# Reading an antibody interface with a grass FBW2-like protein

Target, the F-box protein FBW2-like from Poaceae (possibly one domain of it): MNHIANLTWHFTNVRCGKLLNVLQIPMSEITDQTLQKHAEFLPALKVLDVSNCLNIMFRGIEELGRHCRLLIQLKRNMPPPEPPQGNNTAARVVEEEALAVANTMPMLQQLELAYGLFSDLALNTILNKCPLLRALDILGCWNVRLGGDLEERCCTLQSFREPWEPEYCTDSSSGGDYDDDNTDSDD

Starting antibody Fv: VH: EVQLQQSGAELVRPGSSVKISCKGSGYTFKYYFMNWVKQRPGQGLEWIGQIKPVNGQTNYNGKFKGKATLTADKSSSTAYMQLSSLTSEDSAVYFCASIKRSPTSLDTFWGQGTSVTVSS VL: DIVLTQSPASLTVSLGQRATISCRASESPDELEFGELHWYQQKPGQPPKLLIYRASNLYSGIPARFSGSGSRTDFTLTINPVEADDVATYYCQQDVDDTFTFGGGTKLEIK

In silico complex, binder last:
Amino acid sequence: MNHIANLTWHFTNVRCGKLLNVLQIPMSEITDQTLQKHAEFLPALKVLDVSNCLNIMFRGIEELGRHCRLLIQLKRNMPPPEPPQGNNTAARVVEEEALAVANTMPMLQQLELAYGLFSDLALNTILNKCPLLRALDILGCWNVRLGGDLEERCCTLQSFREPWEPEYCTDSSSGGDYDDDNTDSDD
Amino acid sequence: EVQLQQSGAELVRPGSSVKISCKGSGYTFKYYFMNWVKQRPGQGLEWIGQIKPVNGQTNYNGKFKGKATLTADKSSSTAYMQLSSLTSEDSAVYFCASIKRSPTSLDTFWGQGTSVTVSS
Amino acid sequence: DIVLTQSPASLTVSLGQRATISCRASESPDELEFGELHWYQQKPGQPPKLLIYRASNLYSGIPARFSGSGSRTDFTLTINPVEADDVATYYCQQDVDDTFTFGGGTKLEIK
């Protein structure tokens, strides 16, 4: 039996959790401690959205992966980072969360890590350890350069969102016009 | 401006071969998958195959294996389809379509079509 | 492997009315949303034009009177209200594992 739950902290029915295939709780207050207590009761989970859950860190992701062995889709998009500041002009690289995904979620077919702080190191590890991956969204991953063979490996995925904005989309040079009612969004 | 410009109409004899080109401009060609589609007069759309320009990987509709050969040159942003052993059944308009999927979006650009007429 | 069956093969509606076009897939390609059904419009002498992607998402520049719905094996394109410019053939298309499949098409006529 498949259940969809959109919870912040009312995941209290352990029996329903054991059958749950989909959990979508973006922007919730769930913490690593909550996940440490409850992840073991989600063994059937295949689809997880914890985007913008600011109180989850790599240990919570690791805990989810350890217990949710059937995960095939993970959404973990984060808010865009703050603009760089003087002393912070050096790129901050945080590999641990993306490495936790790679090391614990080998069945992933779809992964969204928009605005992650990982680099090519963790991306390479994900591509190596998640061999079933078919869709990847790394929009806004400032520290990813797609060096070596990474660009080719990502570009052959069935679905790929690169770290940067597509150049042609900013060309709505015509702000427009003759696109009238059926092309309005481009104007 | 994004464009897919296909080569011009072809009039060819049965048993021969023809090679159609599709040149992309105004976008990052290698990030998109190039698809080819056949349409006979008055009939529907029929997928022929796909090529990934970044590494040349192809996937064909089984009906067109041995009939169509897809290649791409990412340095010139041009894809090619060769049709061999032509018969009257190959008389059609052929479209190229450059397609990019992401988890949240789909981008698609179509060429204008190339008419191939096979006659004796 | 996947066959897309569209119905009806042709459809005649009055201006301002609602048109509904169905597409049925012979099998569900993706239990968990990987595998995508799209809708295209094609006018004579023109290439196909994308209207709806991933069953229900309106493509950039397409009027809001076009909408799509459905999941798994049953999908619907709705045009409401129908305008004269909508005379065309409509195709569903599914994209699974680098393989495309088109439906047989539905011709829409006004009257």

Numbering is sequential along each chain. Antibody residues carry VH or VL; all others belong to the target.

The site includes a helix bearing Glu151, Glu152, Cys155 and Thr156, a short loop through Gln158, and a strand from Ser159 to Arg161. In the starting design, CDR-H1 and CDR-H2 cover the helix, CDR-H3 follows the strand, and VL reaches Val47, Ile72 and Arg134.

All structures and binding changes are computed predictions, not measurements. Each round is compared with the baseline, the best design so far.

## 1. VL D98N

Does VL D98N make the antibody less sticky toward the target?

Prediction: No, about equally sticky. VL Asp98 in CDR-L3 only grazes Gln158, as does asparagine, so this charge seems to matter little. The baseline stays.

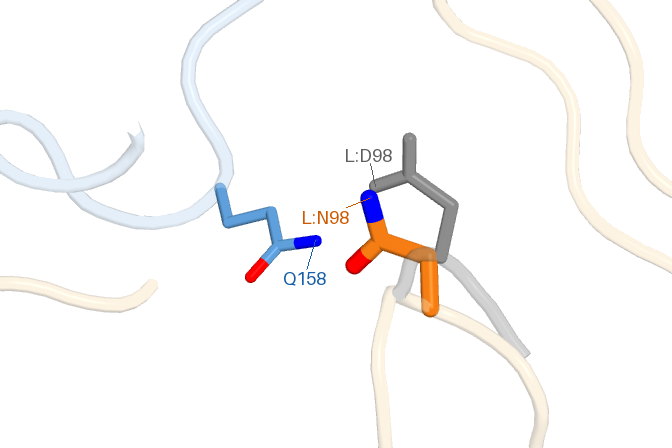
VL D98N beside Gln158, with the old side chain gray, the new one orange and the target blue. Each close-up shows one of several predicted models, with close polar atoms joined by dashes; some don't hold up in repeat predictions, and the text doesn't count them.

## 2. VL F34W

How does VL F34W look for binding?

Prediction: Unremarkable, with binding about unchanged. VL Phe34 in CDR-L1 rests against Gln158, while the larger tryptophan meets Gln110 in a shifted pose. Trading one glutamine for another appears to gain nothing, and phenylalanine stays.

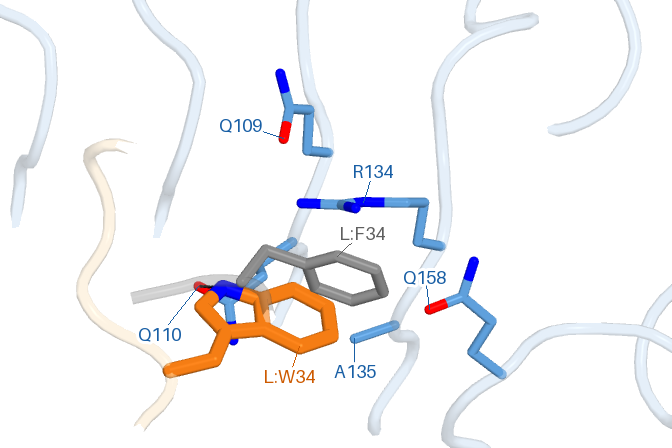
VL F34W with Gln110, Arg134 and Gln158.

## 3. VH V54H

Is VH V54H worth making?

Prediction: Probably not; binding is expected to fall sharply. VH Val54 in CDR-H2 sits against Glu152 and Cys155. The histidine variant cannot be placed reliably, so its contacts are unknown. A larger, more polar ring may fit poorly against the helix. Valine stays.

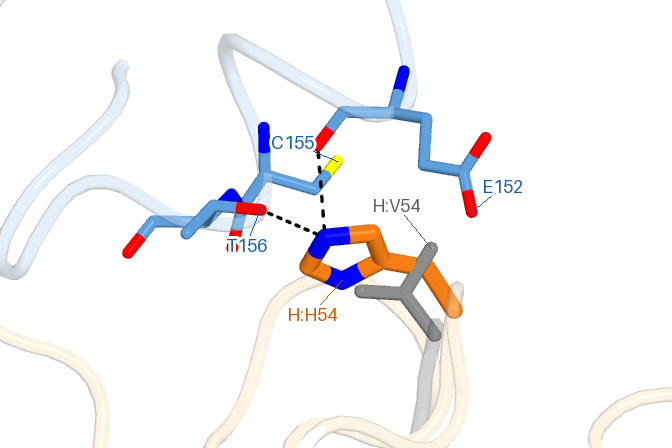
VH V54H with Glu152, Cys155 and Thr156.

## 4. VH R101S + VH D107L

Is VH R101S + VH D107L likely to strengthen binding?

Prediction: No, it probably weakens it greatly. In CDR-H3, VH Ser101 keeps arginine's contact with Ser159 and backbone pairing with Phe160, and adds a backbone hydrogen bond to Ser159. VH Leu107 touches Tyr168 but cannot make aspartate's hydrogen bond to it. Either that loss or the shortening of VH Arg101 could be responsible. Both substitutions are dropped.

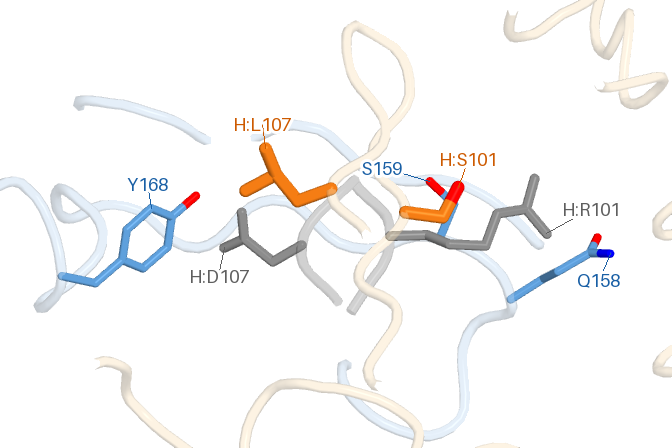
VH R101S + VH D107L with Gln158, Ser159 and Tyr168.

## 5. VH Y31M + VH P103I

Briefly, what does VH Y31M + VH P103I do to binding?

Prediction: It improves it. VH Tyr31 in CDR-H1 hydrogen-bonds to Glu151 and touches Cys155; methionine lies against Cys155 and Trp164. VH Pro103 in CDR-H3 meets Glu112, Leu136 and Asp137; isoleucine meets Glu112 and Ala135, and its backbone hydrogen-bonds to Ser159.

Replacing proline frees a backbone NH, and flexible methionine may suit its nonpolar neighbours, but neither substitution is tested alone. The pair enters the baseline.

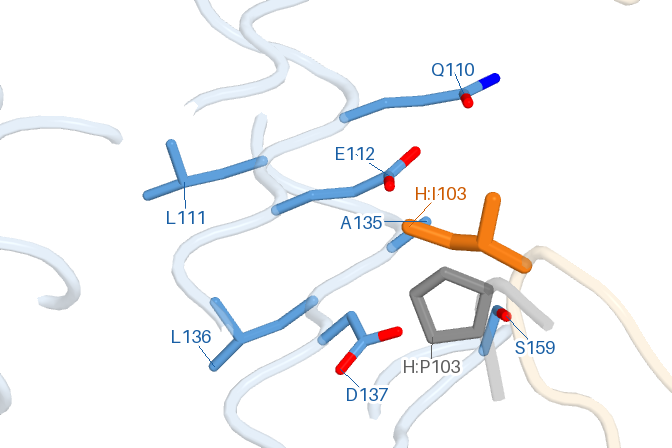
VH P103I with Glu112, Ala135, Leu136, Asp137 and Ser159.

## 6. VH F33H + VH R101K

Does VH F33H + VH R101K loosen the antibody's hold?

Prediction: No, it holds about as well. VH Phe33 in CDR-H1 leans on Thr156 and Gln158, whereas histidine hydrogen-bonds to the Cys155 backbone, perhaps an even trade. VH Lys101 preserves arginine's contacts with Ser159 and Phe160. The baseline stands.

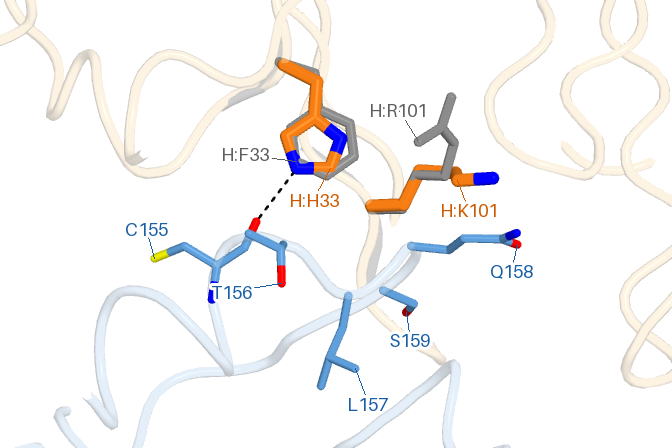
VH F33H + VH R101K with the stretch from Cys155 to Ser159.

## 7. VH R101K + VL P29V

What is the outlook for VH R101K + VL P29V?

Prediction: Binding is essentially unchanged. VH Lys101 again keeps the Ser159 and Phe160 contacts. In CDR-L1, neither VL Pro29 nor its valine replacement steadily touches the target. Neither substitution is kept.

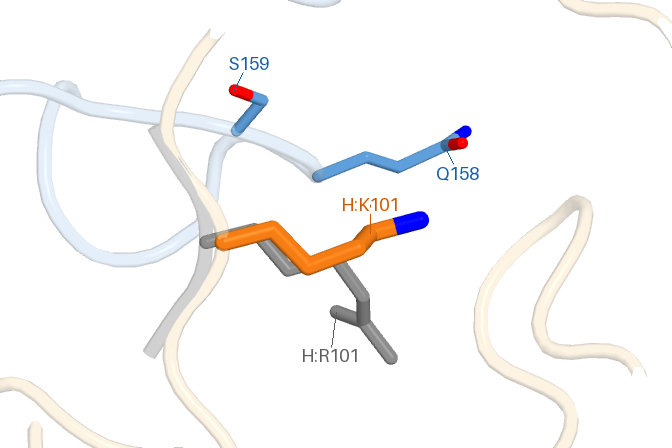
VH R101K with Gln158 and Ser159.

## 8. VH R101K

Is VH R101K worthwhile by itself?

Prediction: Not for binding; no real change is expected. Contacts shift elsewhere, but lysine meets Ser159 and Phe160 as arginine does. The Phe160 bond joins the two backbones, which may explain why another long, positive side chain serves. Arginine stays.

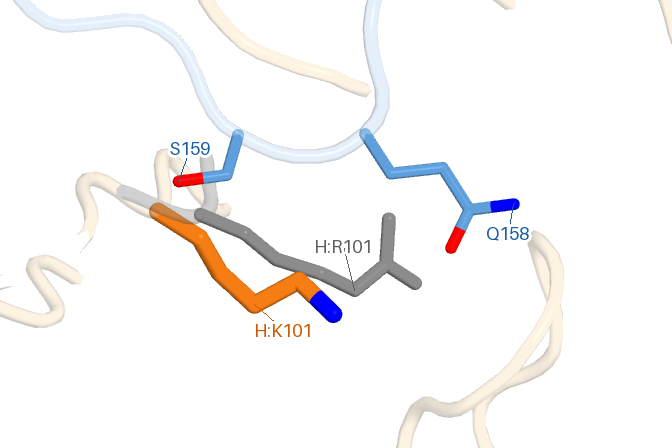
VH R101K beside Gln158 and Ser159.

## 9. VH F33Y + VH R101G

Should VH F33Y + VH R101G strengthen binding?

Prediction: No, a large loss is likely. VH Tyr33 keeps phenylalanine's Thr156 contact, loses Gln158, and hydrogen-bonds to the backbone of Cys155, Thr156 and Leu157. VH Gly101 still pairs with Phe160, but a backbone hydrogen bond replaces arginine's packing against Ser159.

These contacts do not readily explain the loss. Glycine may make CDR-H3 too flexible, or the added hydroxyl may crowd the helix end. The pair is dropped.

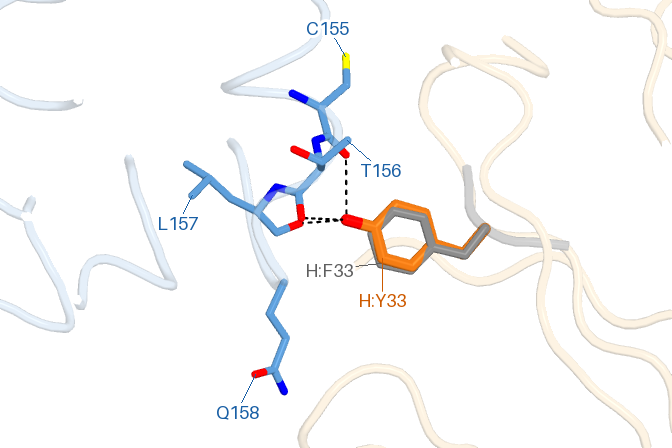
VH F33Y with Cys155, Thr156, Leu157 and Gln158.

## 10. VH S102T

In short, how does VH S102T affect binding?

Prediction: It improves it. VH Ser102 in CDR-H3 touches Arg161 and bonds through its backbone to Ser159; threonine keeps only the Arg161 contact. As the pose shifts, VL Glu33 gains a hydrogen bond to Gln73, which VL Leu32 leaves. Threonine's branched side chain may steady the loop against the strand. It joins the baseline.

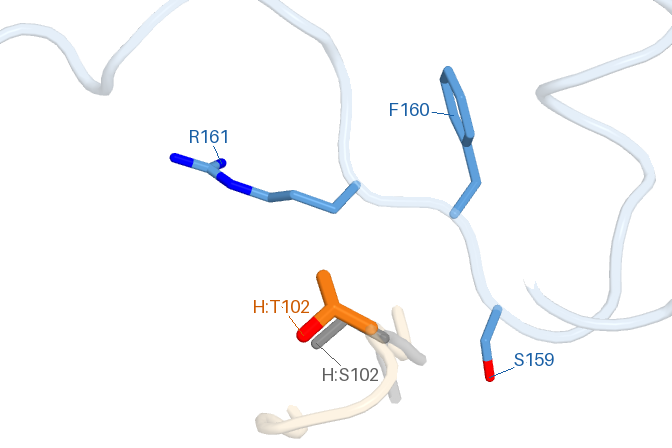
VH S102T with Ser159, Phe160 and Arg161.

## 11. VH K30T

Is the antibody less sticky with VH K30T?

Prediction: No, about as sticky as before. VH Lys30 in CDR-H1 forms a salt bridge with Glu151, while the short, neutral threonine only brushes Glu151 and Cys155. The bridge seems dispensable, perhaps because water competes for both charges. The baseline keeps lysine.

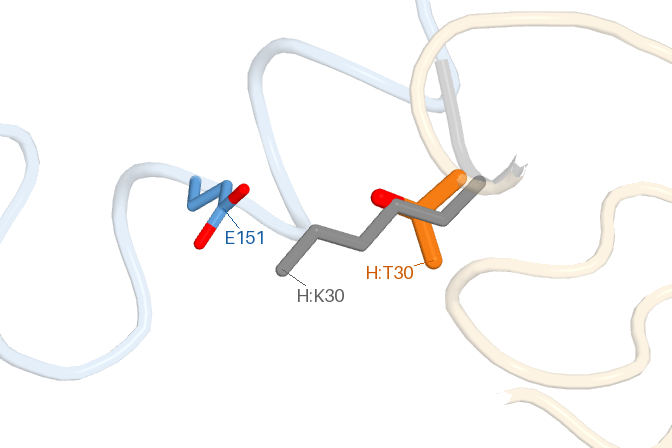
VH K30T beside Glu151.

## 12. VH R101K + VL E36R

How does binding look with VH R101K + VL E36R?

Prediction: Much the same. VH Lys101 retains arginine's contacts and also touches Gln158. Neither VL Glu36 in CDR-L1 nor its arginine replacement steadily meets the target, which may be why reversing the charge is tolerated. The baseline stays.

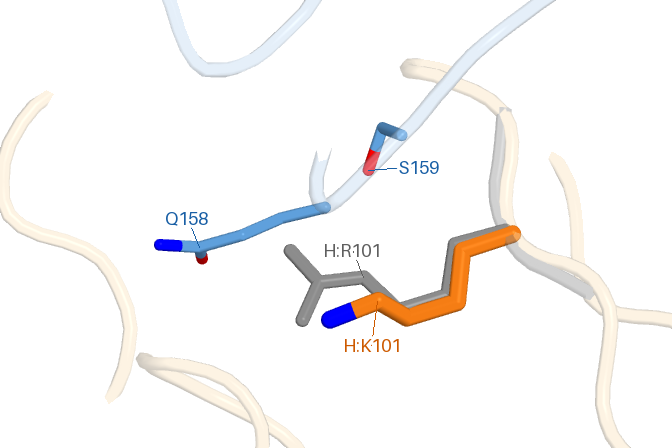
VH R101K near Gln158 and Ser159.

## 13. VH F33H + VH R101K

With VH Thr102 in place, is VH F33H + VH R101K worth making?

Prediction: Not for binding, which should barely move. Histidine exchanges the packing of VH Phe33 against Thr156, Leu157 and Gln158 for a hydrogen bond to the Cys155 backbone. VH Lys101 again mimics arginine at Ser159 and Phe160. Neither is carried forward.

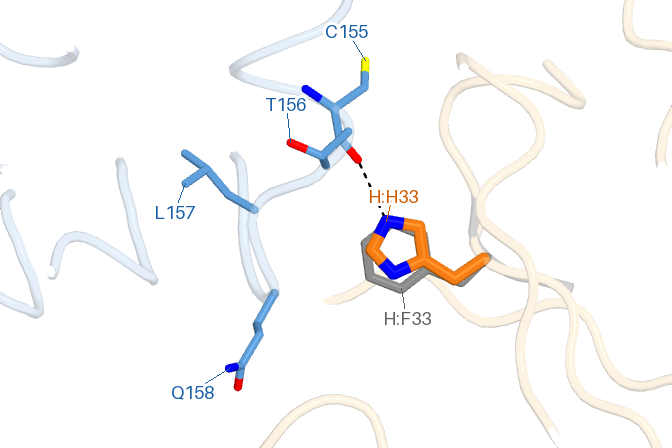
VH F33H with Cys155, Thr156, Leu157 and Gln158.

## 14. VL L32M

Is VL L32M likely to tighten binding?

Prediction: No, it is probably neutral. VL Leu32 in CDR-L1 touches Val47, while methionine reaches Ile72 and Gln73 in a shifted pose. These similarly sized nonpolar side chains seem to find equivalent packing. Leucine stays.

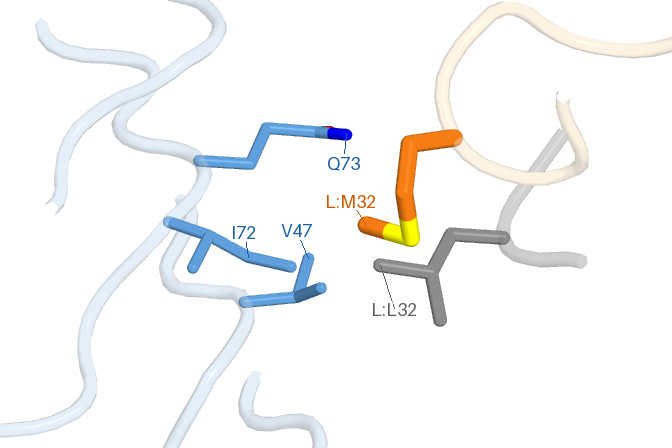
VL L32M with Val47, Ile72 and Gln73, the old antibody overlaid on the new pose.

## 15. VH I103Y + VL L32F

Briefly, what does VH I103Y + VL L32F mean for binding?

Prediction: It impairs it severely. VH Tyr103 keeps isoleucine's contacts with Gln110, Glu112 and Ala135, adds Asp137, and hydrogen-bonds to the Leu111 backbone. VL Phe32 leaves leucine's partner, Val47, for Gln110, Arg134 and Ala135.

Hydrogen bonds from VL Glu33 to Gln73 and VL Asp97 to Gln158 disappear, but they also do so in neutral rounds. The rings may instead crowd the same patch, though neither is tested alone. Both are dropped.

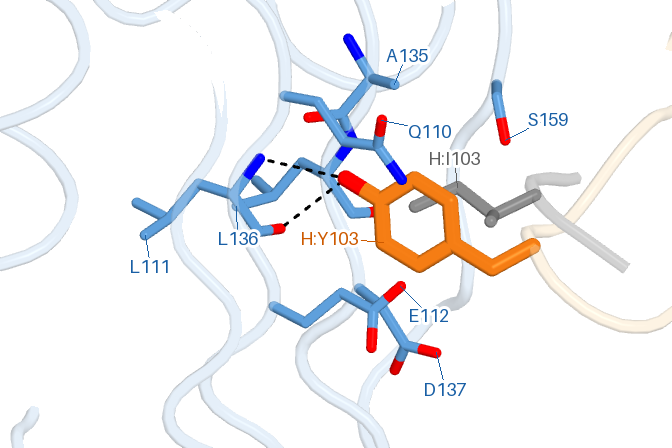
VH I103Y with Gln110, Leu111, Glu112, Ala135 and Asp137.

## 16. VH R101K

On the current baseline, does VH R101K alone reduce stickiness?

Prediction: No, it stays about equal. Lysine holds arginine's Ser159 and Phe160 contacts. VL Glu31 gains a salt bridge with Arg134 while VL Glu33 loses its bond to Gln73, with no apparent net benefit. Arginine remains.

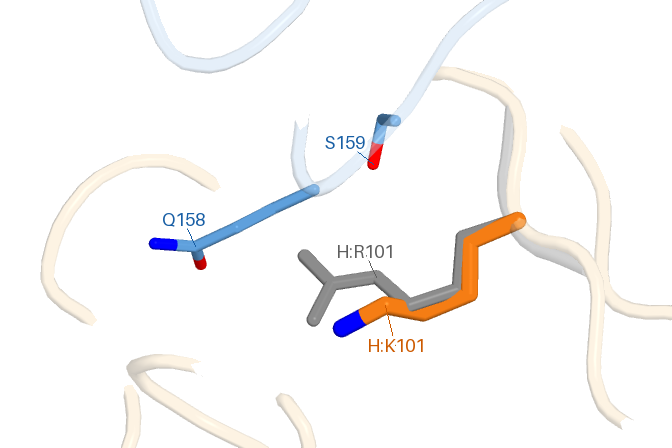
VH R101K alongside Gln158 and Ser159.

## 17. VH F33H

How does VH F33H look on its own?

Prediction: Unremarkable, with binding roughly level. A hydrogen bond to the Cys155 backbone again replaces packing against Thr156, Leu157 and Gln158. The helix end appears to accept a small polar ring as readily as phenylalanine. The baseline is unchanged.

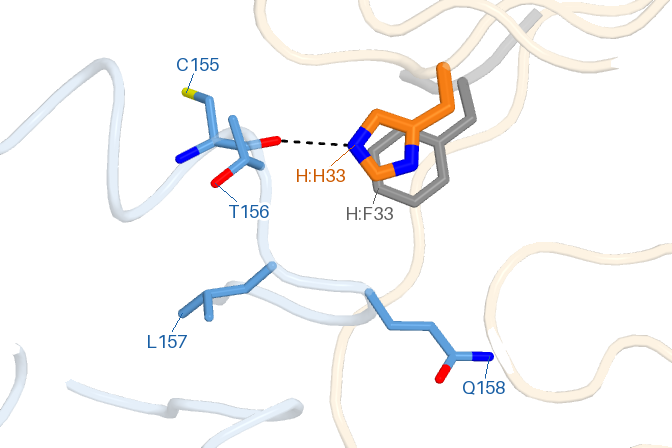
VH F33H beside the stretch from Cys155 to Gln158.

## The best design and what the target favors

The best design by predicted binding carries VH Y31M + VH P103I + VH S102T: VH: EVQLQQSGAELVRPGSSVKISCKGSGYTFKMYFMNWVKQRPGQGLEWIGQIKPVNGQTNYNGKFKGKATLTADKSSSTAYMQLSSLTSEDSAVYFCASIKRTITSLDTFWGQGTSVTVSS VL: DIVLTQSPASLTVSLGQRATISCRASESPDELEFGELHWYQQKPGQPPKLLIYRASNLYSGIPARFSGSGSRTDFTLTINPVEADDVATYYCQQDVDDTFTFGGGTKLEIK

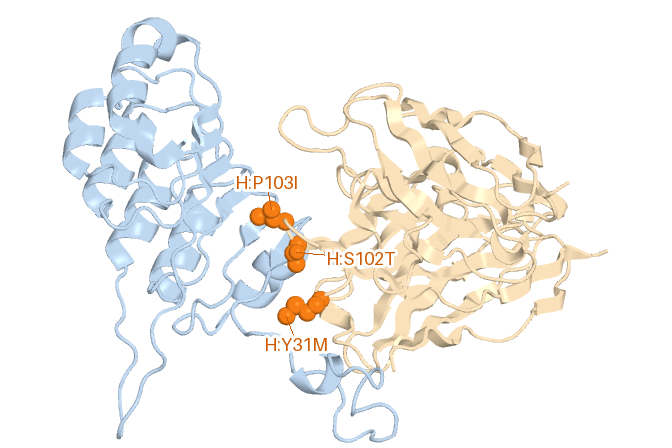
The final complex, with the target pale blue, the antibody pale orange and side chains that differ from the start as orange spheres.

The predictions favor a CDR-H3 laid along the target's strand. VH Lys100 bonds to the Phe160 backbone and bridges to Glu162, while VH Arg101 pairs its backbone with Phe160 and can equally be lysine. Threonine is preferred to serine at VH 102, against Arg161. Nonpolar, non-aromatic side chains are favored as a pair at VH 103, against Gln110, Glu112 and Ala135, and VH 31, against Cys155.

Along the helix, the modelled interface uses compact VH Val54, hydrogen bonds from VH Lys52 and VH Asn55, and phenylalanine or histidine at VH 33. The VH Lys30 salt bridge appears optional. Acidic VL Asp97 meets Arg134, VL Glu33 bonds to Gln73 and Gln110, and VL 32 accepts leucine or methionine.

The predictions argue against histidine at VH 54 and against the combinations VH R101S + VH D107L, VH F33Y + VH R101G, and VH I103Y + VL L32F. These pairs suggest, without isolating a cause, keeping a long side chain at VH 101 and avoiding crowded rings near Ala135, even where new hydrogen bonds form.